# Designing a minibinder for YpbS

The target is the uncharacterized protein YpbS from Bacillus subtilis.

Target sequence: MSEVHKAISAHSSKQHEHIKAFMRLENMRELAIEEAVAKCRNDEPYTTDAINEITEQMNQLAKKGIVPTRRLVSKEMVREYVSRM

Starting binder sequence: SKSLREYDNFLGIEIPDPKEAKKEALKFFNKLFKEAVKKYKLNKEQQEKLGESMAEDFGDFLIFVGLGSDVEELKEKTKKNVEEIIKLFKAQ

Predicted complex (target, then binder):
Amino acid sequence: MSEVHKAISAHSSKQHEHIKAFMRLENMRELAIEEAVAKCRNDEPYTTDAINEITEQMNQLAKKGIVPTRRLVSKEMVREYVSRM
Amino acid sequence: SKSLREYDNFLGIEIPDPKEAKKEALKFFNKLFKEAVKKYKLNKEQQEKLGESMAEDFGDFLIFVGLGSDVEELKEKTKKNVEEIIKLFKAQ
């Protein structure tokens, strides 16, 4: 029975670490999107490179577990979002 | 968070209603548990241990659904975890 408890605990710990890793990347991506949106709103030059570097890391993480993928973000998508604000 | 969902919704990611997701997940988990108990003739101690594992998975399942994970993939992983716990019962 101690092996069953160990297996249950290991499974739960691994899932929780996976969720934490995803949430950290999601928060970083959200901040990068906010920065690009703010620049776009102010008619300042912007890129989506930082957003997409994070997005690619999230999609690599999704290969290792059950967290979702995220879409790459183009400059056109940011502009469209801002236009609807 | 609100801003997390705002950008994902704009980008076309569909996230189910939380109340409906919980209801459907509960149906799935209860059915899977009952089927496992019957199929593998689990004794009371084994039912308690499986129930503990599944209760943890249920909470995580809802988190993953809220993050936008594929529900059918989540179900398959849940089934696999149940089978792994059953293998541990049989190894003793």

All structures and binding effects here are inferred by computation, not observed in experiments.

## Helices 1 and 3 and their neighbors

The first variant changes the binder's Asn9 to Arg, Phe10 to Ile and Ile63 to Met. It ranks far better than the start and becomes the template, the design on which further edits are made. Arg9 grazes target Tyr81, where Asn had no steady partner. Ile10 keeps Phe's contact with that tyrosine but leaves target Glu80 and Arg84, while position 63 trades target Ile19 for Met23. The binder also shifts, bringing its Phe64 against target Phe22 and Pro68. A better hydrophobic fit may contribute, but no single edit can take the credit.

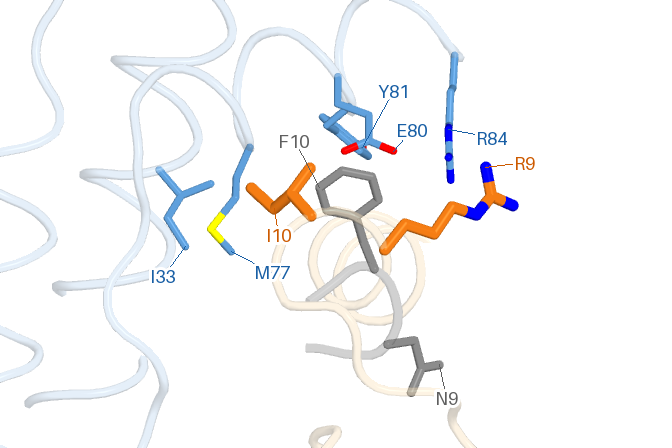
Phe10 to Ile and Asn9 to Arg, with old side chains in gray, new ones in orange and target residues, including Met77, Tyr81 and Arg84, in blue. The close-ups each come from a single predicted structure, whose polar contacts are dashed; the text counts only contacts that most of the models share.

Changing Tyr7 to Leu and Phe64 to Leu is expected to give a far weaker binder, so the template stays. Position 7 keeps target Ile33 but exchanges Glu30 and Glu34 for Met77 and Tyr81. Leu64 retains target Ile19, Ile66 and Val67 without reaching Phe22 or Pro68. Losing either ring, or the accompanying change of pose, could be responsible.

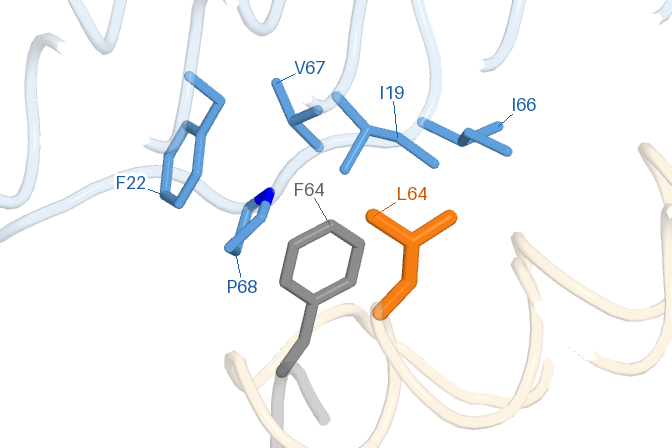
Phe64 to Leu among target Ile19, Phe22, Ile66, Val67 and Pro68.

With Leu67 to Asn and Glu73 to Leu, the design ranks worse and is dropped. Leu67 rests against target Met23 and makes a backbone hydrogen bond to target Arg70, while Asn makes only glancing contacts. Leu73 still touches target Thr69 but loses Glu's hydrogen bonds to it and the contact with neighboring Pro68. Either reversal of polarity could plausibly be costly.

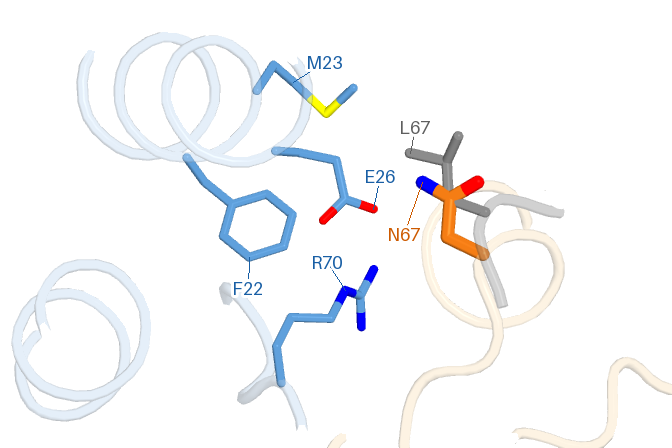
Leu67 to Asn near target Phe22, Met23, Glu26 and Arg70.

Ile10 to Leu, Phe64 to Val and Leu74 to Met together rank about level with the template and are not kept. In a shifted pose, Leu10 adds target Met77 to Tyr81, Val64 holds only target Ile19 and Ile66, and position 74 moves from target Pro68 to Ile66. Gains and losses may be cancelling.

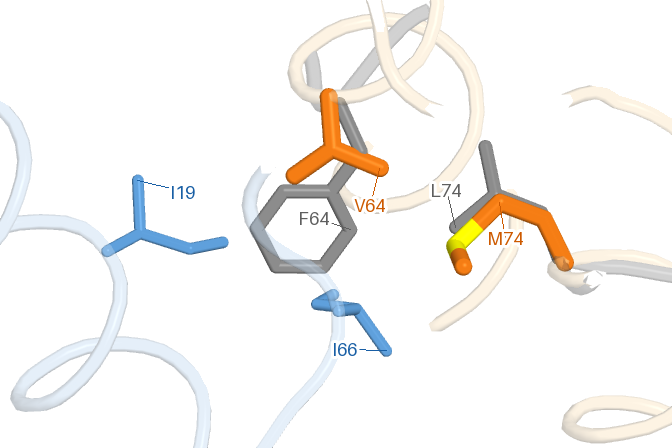
Phe64 to Val and Leu74 to Met beside target Ile19 and Ile66, with the old binder overlaid on the new pose.

Pairing Phe64 to Val with Phe89 to Trp is expected to make little difference, and the template stands. The pose moves, Val64 again reaches only target Ile19 and Ile66, and Trp89 keeps target Val4 but loses Ile8. Since Val is tolerated in both settings, reduced contact at position 64 seems insufficient to explain the earlier Leu64 variant.

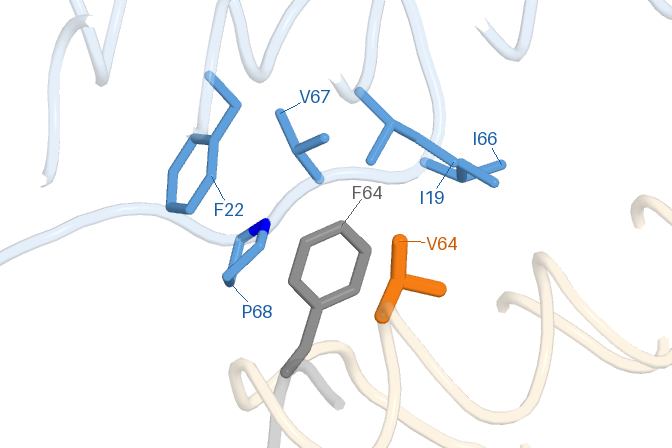
Phe64 to Val with target Ile19, Phe22, Ile66, Val67 and Pro68.

## Helices 3 and 4 around target Gln15 and Ile66

The variant carrying Lys77 to Phe and Asn81 to Val ranks far worse and is discarded. Lys77 hydrogen bonds to the target backbone at Ala62, Gly65 and Val67, and Asn81 to target His11 and Gln15. In the altered pose, Phe77 touches target Gln15 and Ile66 and Val81 touches target His11, but neither side chain can hydrogen bond. These polar target groups apparently need more than nonpolar cover.

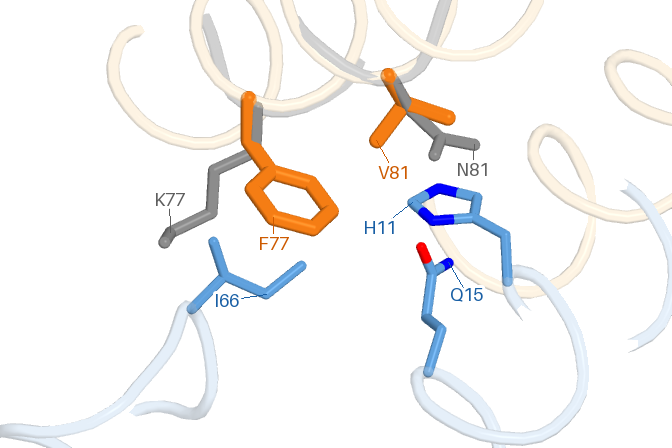
Lys77 to Phe and Asn81 to Val near target His11, Gln15 and Ile66, with the old binder overlaid on the new pose.

Ile10 to Leu, Asp60 to Leu and Phe64 to Leu are jointly expected to hurt a great deal, leaving the template in place. The binder repositions, and Leu10 adds target Ile33, Met77 and Val78. Position 60 moves from target Ile19 to the polar Gln15 and His16, and Leu64 loses target Phe22 and Pro68. Both Leu64 variants fare badly, which casts suspicion on that edit without isolating it.

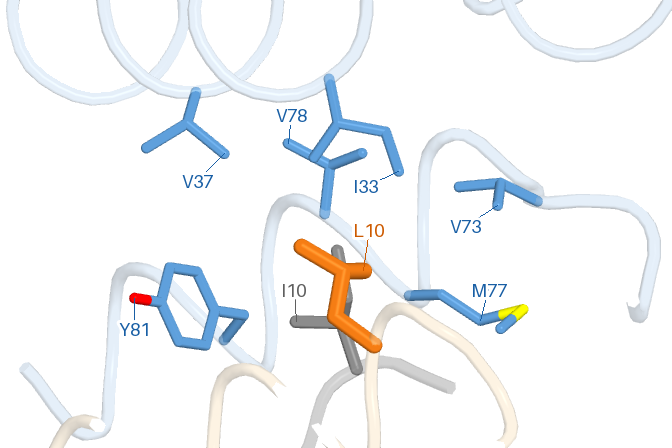
Ile10 to Leu among target Ile33, Met77, Val78 and Tyr81.

Combining Lys49 to Asn with Met63 to Ile leaves the ranking about unchanged, and neither is kept. Asn49 still meets target Ile8 but loses Lys's hydrogen bond to target His5. Ile63 gives up target Met23 and finds no steady partner. Both lost contacts look dispensable, though new ones at the binder's N-terminus may compensate.

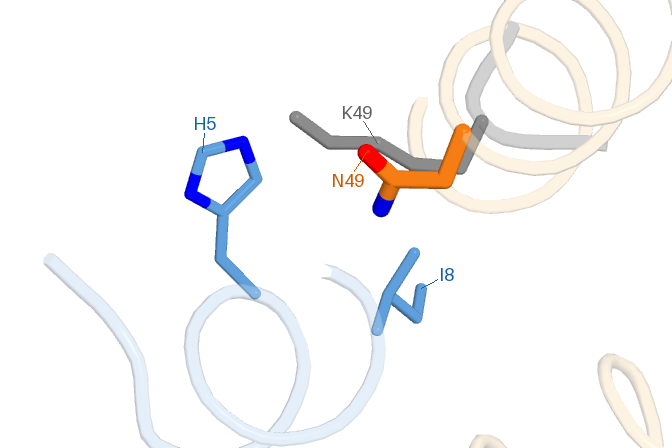
Lys49 to Asn beside target His5 and Ile8.

Asp60 to Leu on its own is expected to make a stronger binder, and this becomes the template. Asp lies against target Ile19, whereas Leu reaches both that residue and target Ile66. A carboxylate is costly to shield from water, so a hydrocarbon side chain probably suits this spot better. The poor showing of the triple-leucine variant therefore likely comes from its other edits or from the combination.

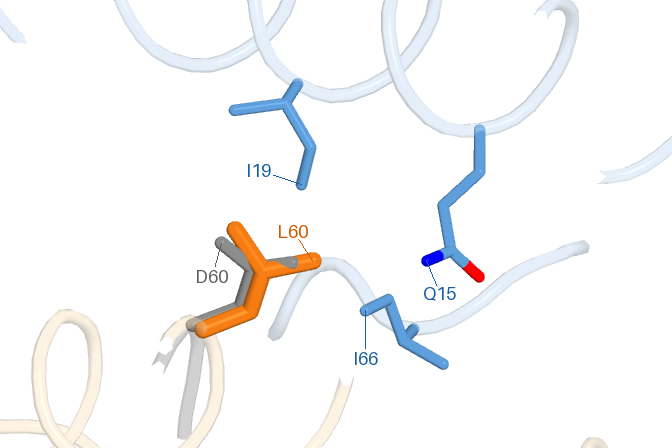
Asp60 to Leu with target Gln15, Ile19 and Ile66.

Tyr7 to Arg, Glu56 to Asn and Phe64 to Val rank worse as a set and are dropped. Tyr7 lies against target Arg29, Ile33 and Arg70 and hydrogen bonds to the target backbone at Arg71. In a shifted pose, Arg7 instead forms salt bridges with target Glu30 and Glu34. Asn56 loses the hydrogen bond to target Ser12, and Val64 meets only target Ile19 and Ile66. The new salt bridges apparently do not cover the losses.

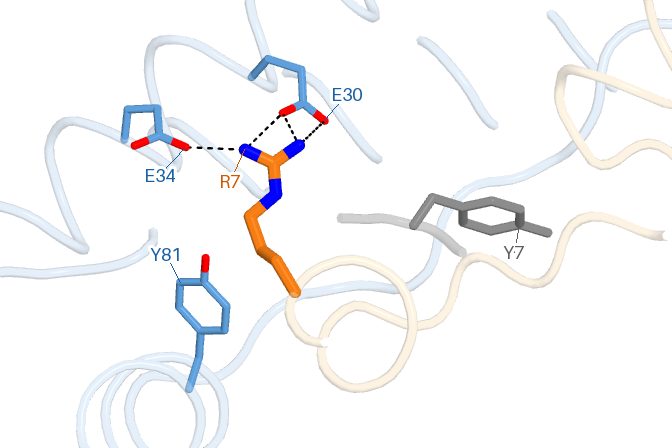
Tyr7 to Arg near target Glu30, Glu34 and Tyr81, with the old binder overlaid on the new pose.

With Lys77 to Gln and Gln92 to Arg, the design is expected to be a far weaker binder and is set aside. In the template, Lys77 hydrogen bonds to the target backbone at Ala62 and Val67, and Gln92 touches target Glu3 and Val4. The variant cannot be placed reliably, so there are no new contacts to interpret. Losing Lys77 is a plausible cause, since the Phe77 variant also suffers.

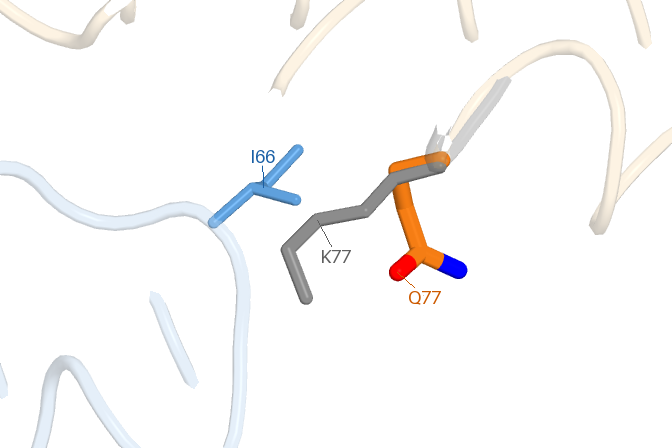
Lys77 to Gln near target Ile66, with the old binder overlaid on the new pose.

Tyr7 to Phe, Asn81 to Asp and Gln92 to Asn rank about the same as the template, which stays. Phe7 loses the hydrogen bond to target Arg71 and settles against target Ile33, Val73 and Tyr81. Asn92 loses steady contact. Asp81 preserves Asn's hydrogen bonds to target His11 and Gln15, which may be why it is tolerated.

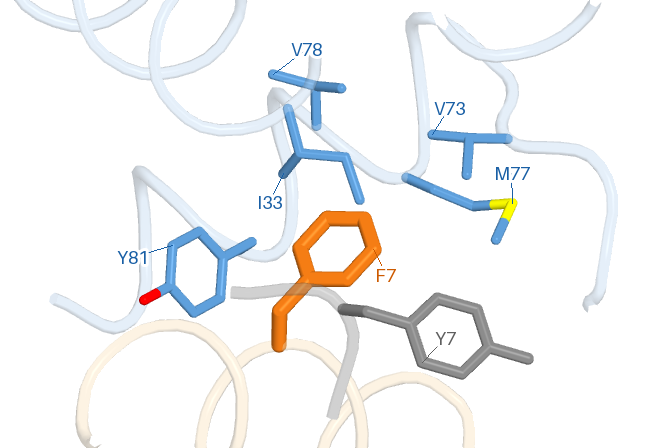
Tyr7 to Phe among target Ile33, Val73 and Tyr81, with the old binder overlaid on the new pose.

Leu60 to Tyr with Gln92 to Asn is expected to help slightly, and both edits enter the template. Tyr60 keeps target Ile19 and Ile66 and adds Gln15, while Asn92 touches target Glu3 and Val4 just as Gln does. The ring's broader reach is a reasonable explanation, although it is not tested alone.

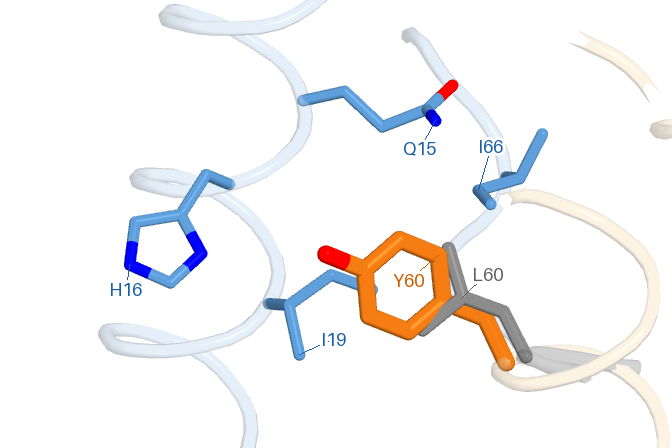
Leu60 to Tyr with target Gln15, His16, Ile19 and Ile66.

Glu56 to Leu alone is expected neither to help nor to hurt, so Glu stays. Its hydrogen bonds to target Ser12 and Gln15 give way to a faint contact with the serine. Those bonds may be worth little more than the bonds to water they replace.

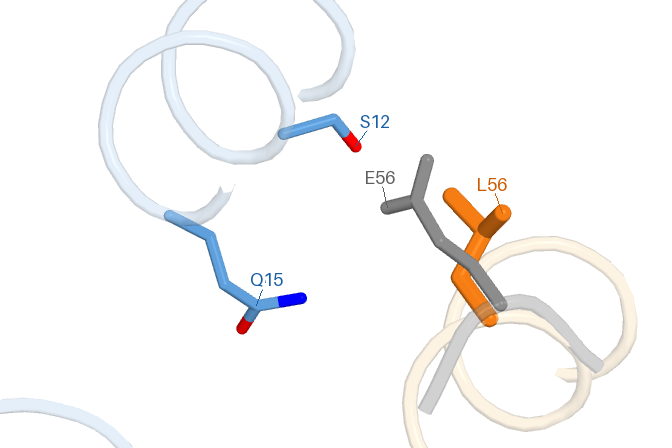
Glu56 to Leu beside target Ser12 and Gln15.

## Helix 1 and the length of helix 4

The variant with Tyr7 to Phe and Ile85 to Val ranks about level and is not adopted. Phe7 again loses the hydrogen bond to target Arg71 and lies against target Ile33, Val73 and Tyr81. The shorter Val85 only brushes target His11, on which Ile rests. Neither the hydroxyl nor the extra carbon appears essential.

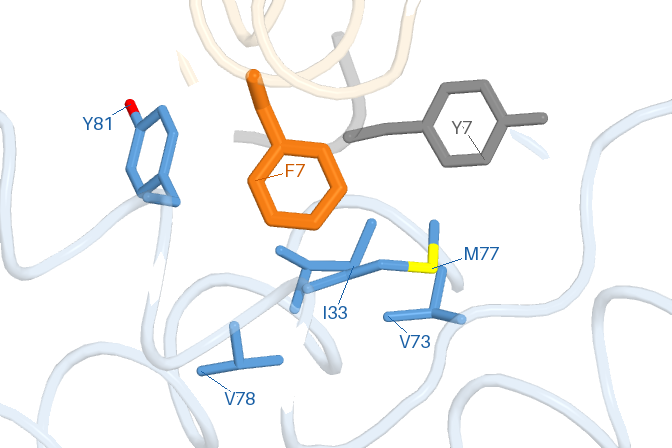
Tyr7 to Phe near target Ile33, Val73, Met77 and Tyr81, with the old binder overlaid on the new pose.

Tyr7 to His by itself also ranks about the same, and Tyr remains. His keeps target Arg70 and hydrogen bonds to target Arg29 and, through its own backbone, to target Glu30. It leaves target Ile33, Arg71 and Val73. This region seems able to accommodate different rings in different ways.

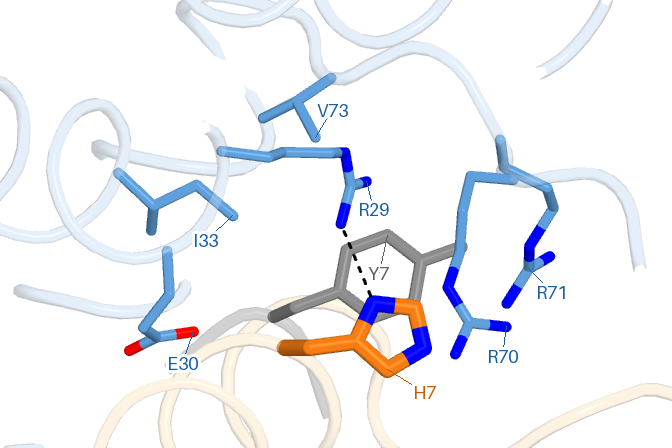
Tyr7 to His among target Arg29, Glu30, Ile33 and Arg70.

Leu67 to Trp, Glu73 to Trp and Asn81 to Gln are expected to hurt badly and are not carried forward. Trp67 adds target Phe22 but loses the backbone hydrogen bond to target Arg70. Trp73 gives up Glu's bonds to target Thr69 and bonds to the target backbone at Val67 instead. Gln81 bonds to target His11 but no longer to Gln15. Added bulk seems a poor substitute for the original polar contacts, though the blame cannot be divided.

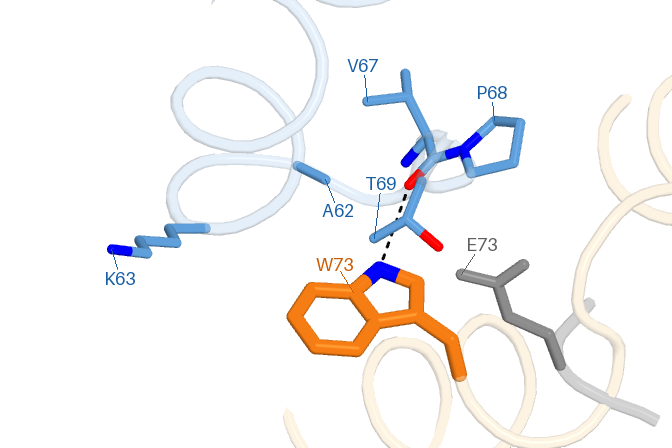
Glu73 to Trp with target Ala62, Val67, Pro68 and Thr69.

Changing Glu45 to Lys and Phe89 to Ile barely moves the ranking, and the template holds. Lys45 loses Glu's contact with target Met1, and Ile89 only skims target Val4 and Ile8, where Phe sits closely. These contacts near the target's N-terminus probably contribute little.

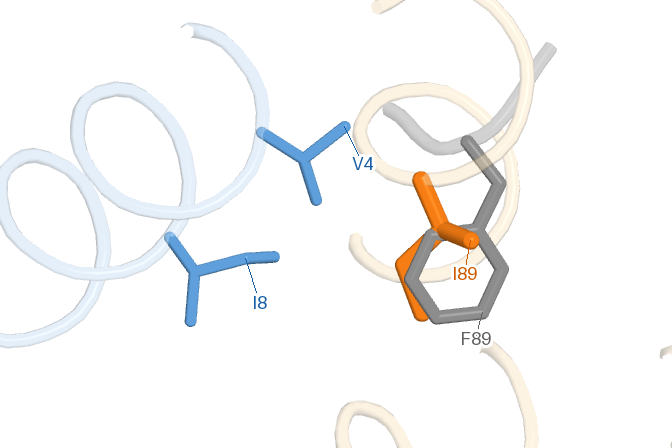
Phe89 to Ile beside target Val4 and Ile8.

Arg9 to Tyr, Ile10 to Leu and Leu11 to Gln are expected to leave binding about unchanged and are not kept. Position 9 leaves target Tyr81 and Arg84, hydrogen bonds to target Arg29 and takes over Ile10's contacts with target Val73 and Met77. Leu10 only grazes target Arg71, while Gln11 hydrogen bonds to that arginine and loses target Met77. Neighbors on this helix may be able to stand in for one another.

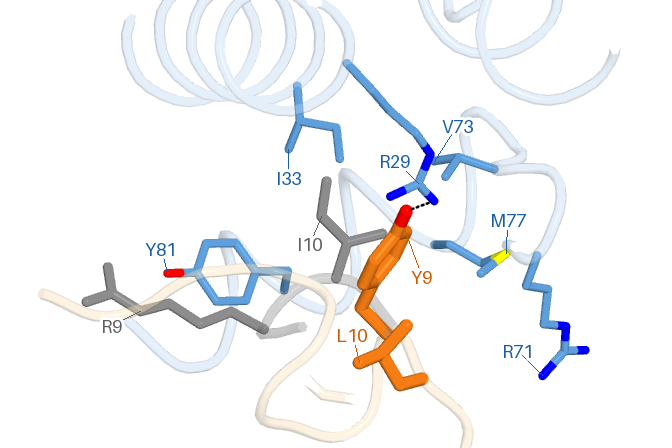
Arg9 to Tyr and Ile10 to Leu near target Arg29, Arg71, Val73 and Met77, with the old binder overlaid on the new pose.

## The interface as a whole

The best design carries Asn9 to Arg, Phe10 to Ile, Asp60 to Tyr, Ile63 to Met and Gln92 to Asn. It ranks far better than the start, and its interface is predicted with confidence.

Final binder sequence: SKSLREYDRILGIEIPDPKEAKKEALKFFNKLFKEAVKKYKLNKEQQEKLGESMAEDFGYFLMFVGLGSDVEELKEKTKKNVEEIIKLFKAN

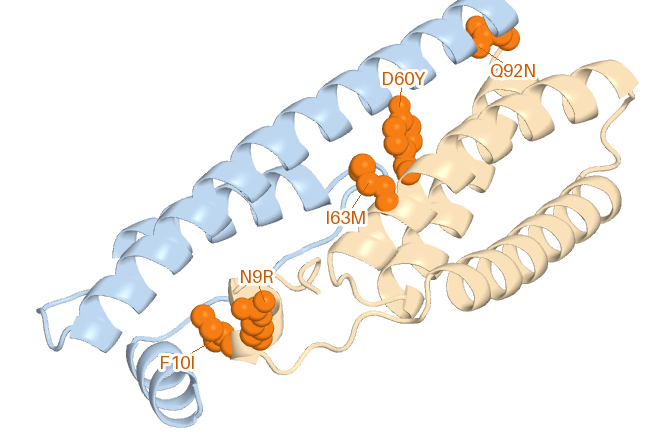
The final complex, with the target in pale blue, the binder in pale orange and side chains that differ from the start as orange spheres.

The predictions favor a binder that covers the target's hydrophobic Ile19, Phe22, Met23 and Ile66. The clearest evidence is at binder position 60, where Leu outranks Asp and Tyr also fits well. Binder position 64 accepts Phe or Val, while variants with Leu there rank far worse. At binder position 67, Leu looks safer than Asn or Trp.

Beside that patch, the predictions favor hydrogen bonding from the binder's helix 4: Glu73 to target Thr69, Lys77 to the target backbone around Ala62, and Asn or Asp at 81 to target His11 and Gln15. Every variant that departs from this set ranks worse, though always with several edits at once.

On the binder's helix 1, the favored designs keep a ring at position 7, whether Tyr, Phe or His, while positions 9 to 11 allow more than one arrangement. Binder positions 45, 49, 56, 85 and 89 tolerate the edits tried. The predictions argue against a carboxylate at 60, Leu at 64, and exchanging the polar side chains at 73, 77 and 81 for hydrophobic ones.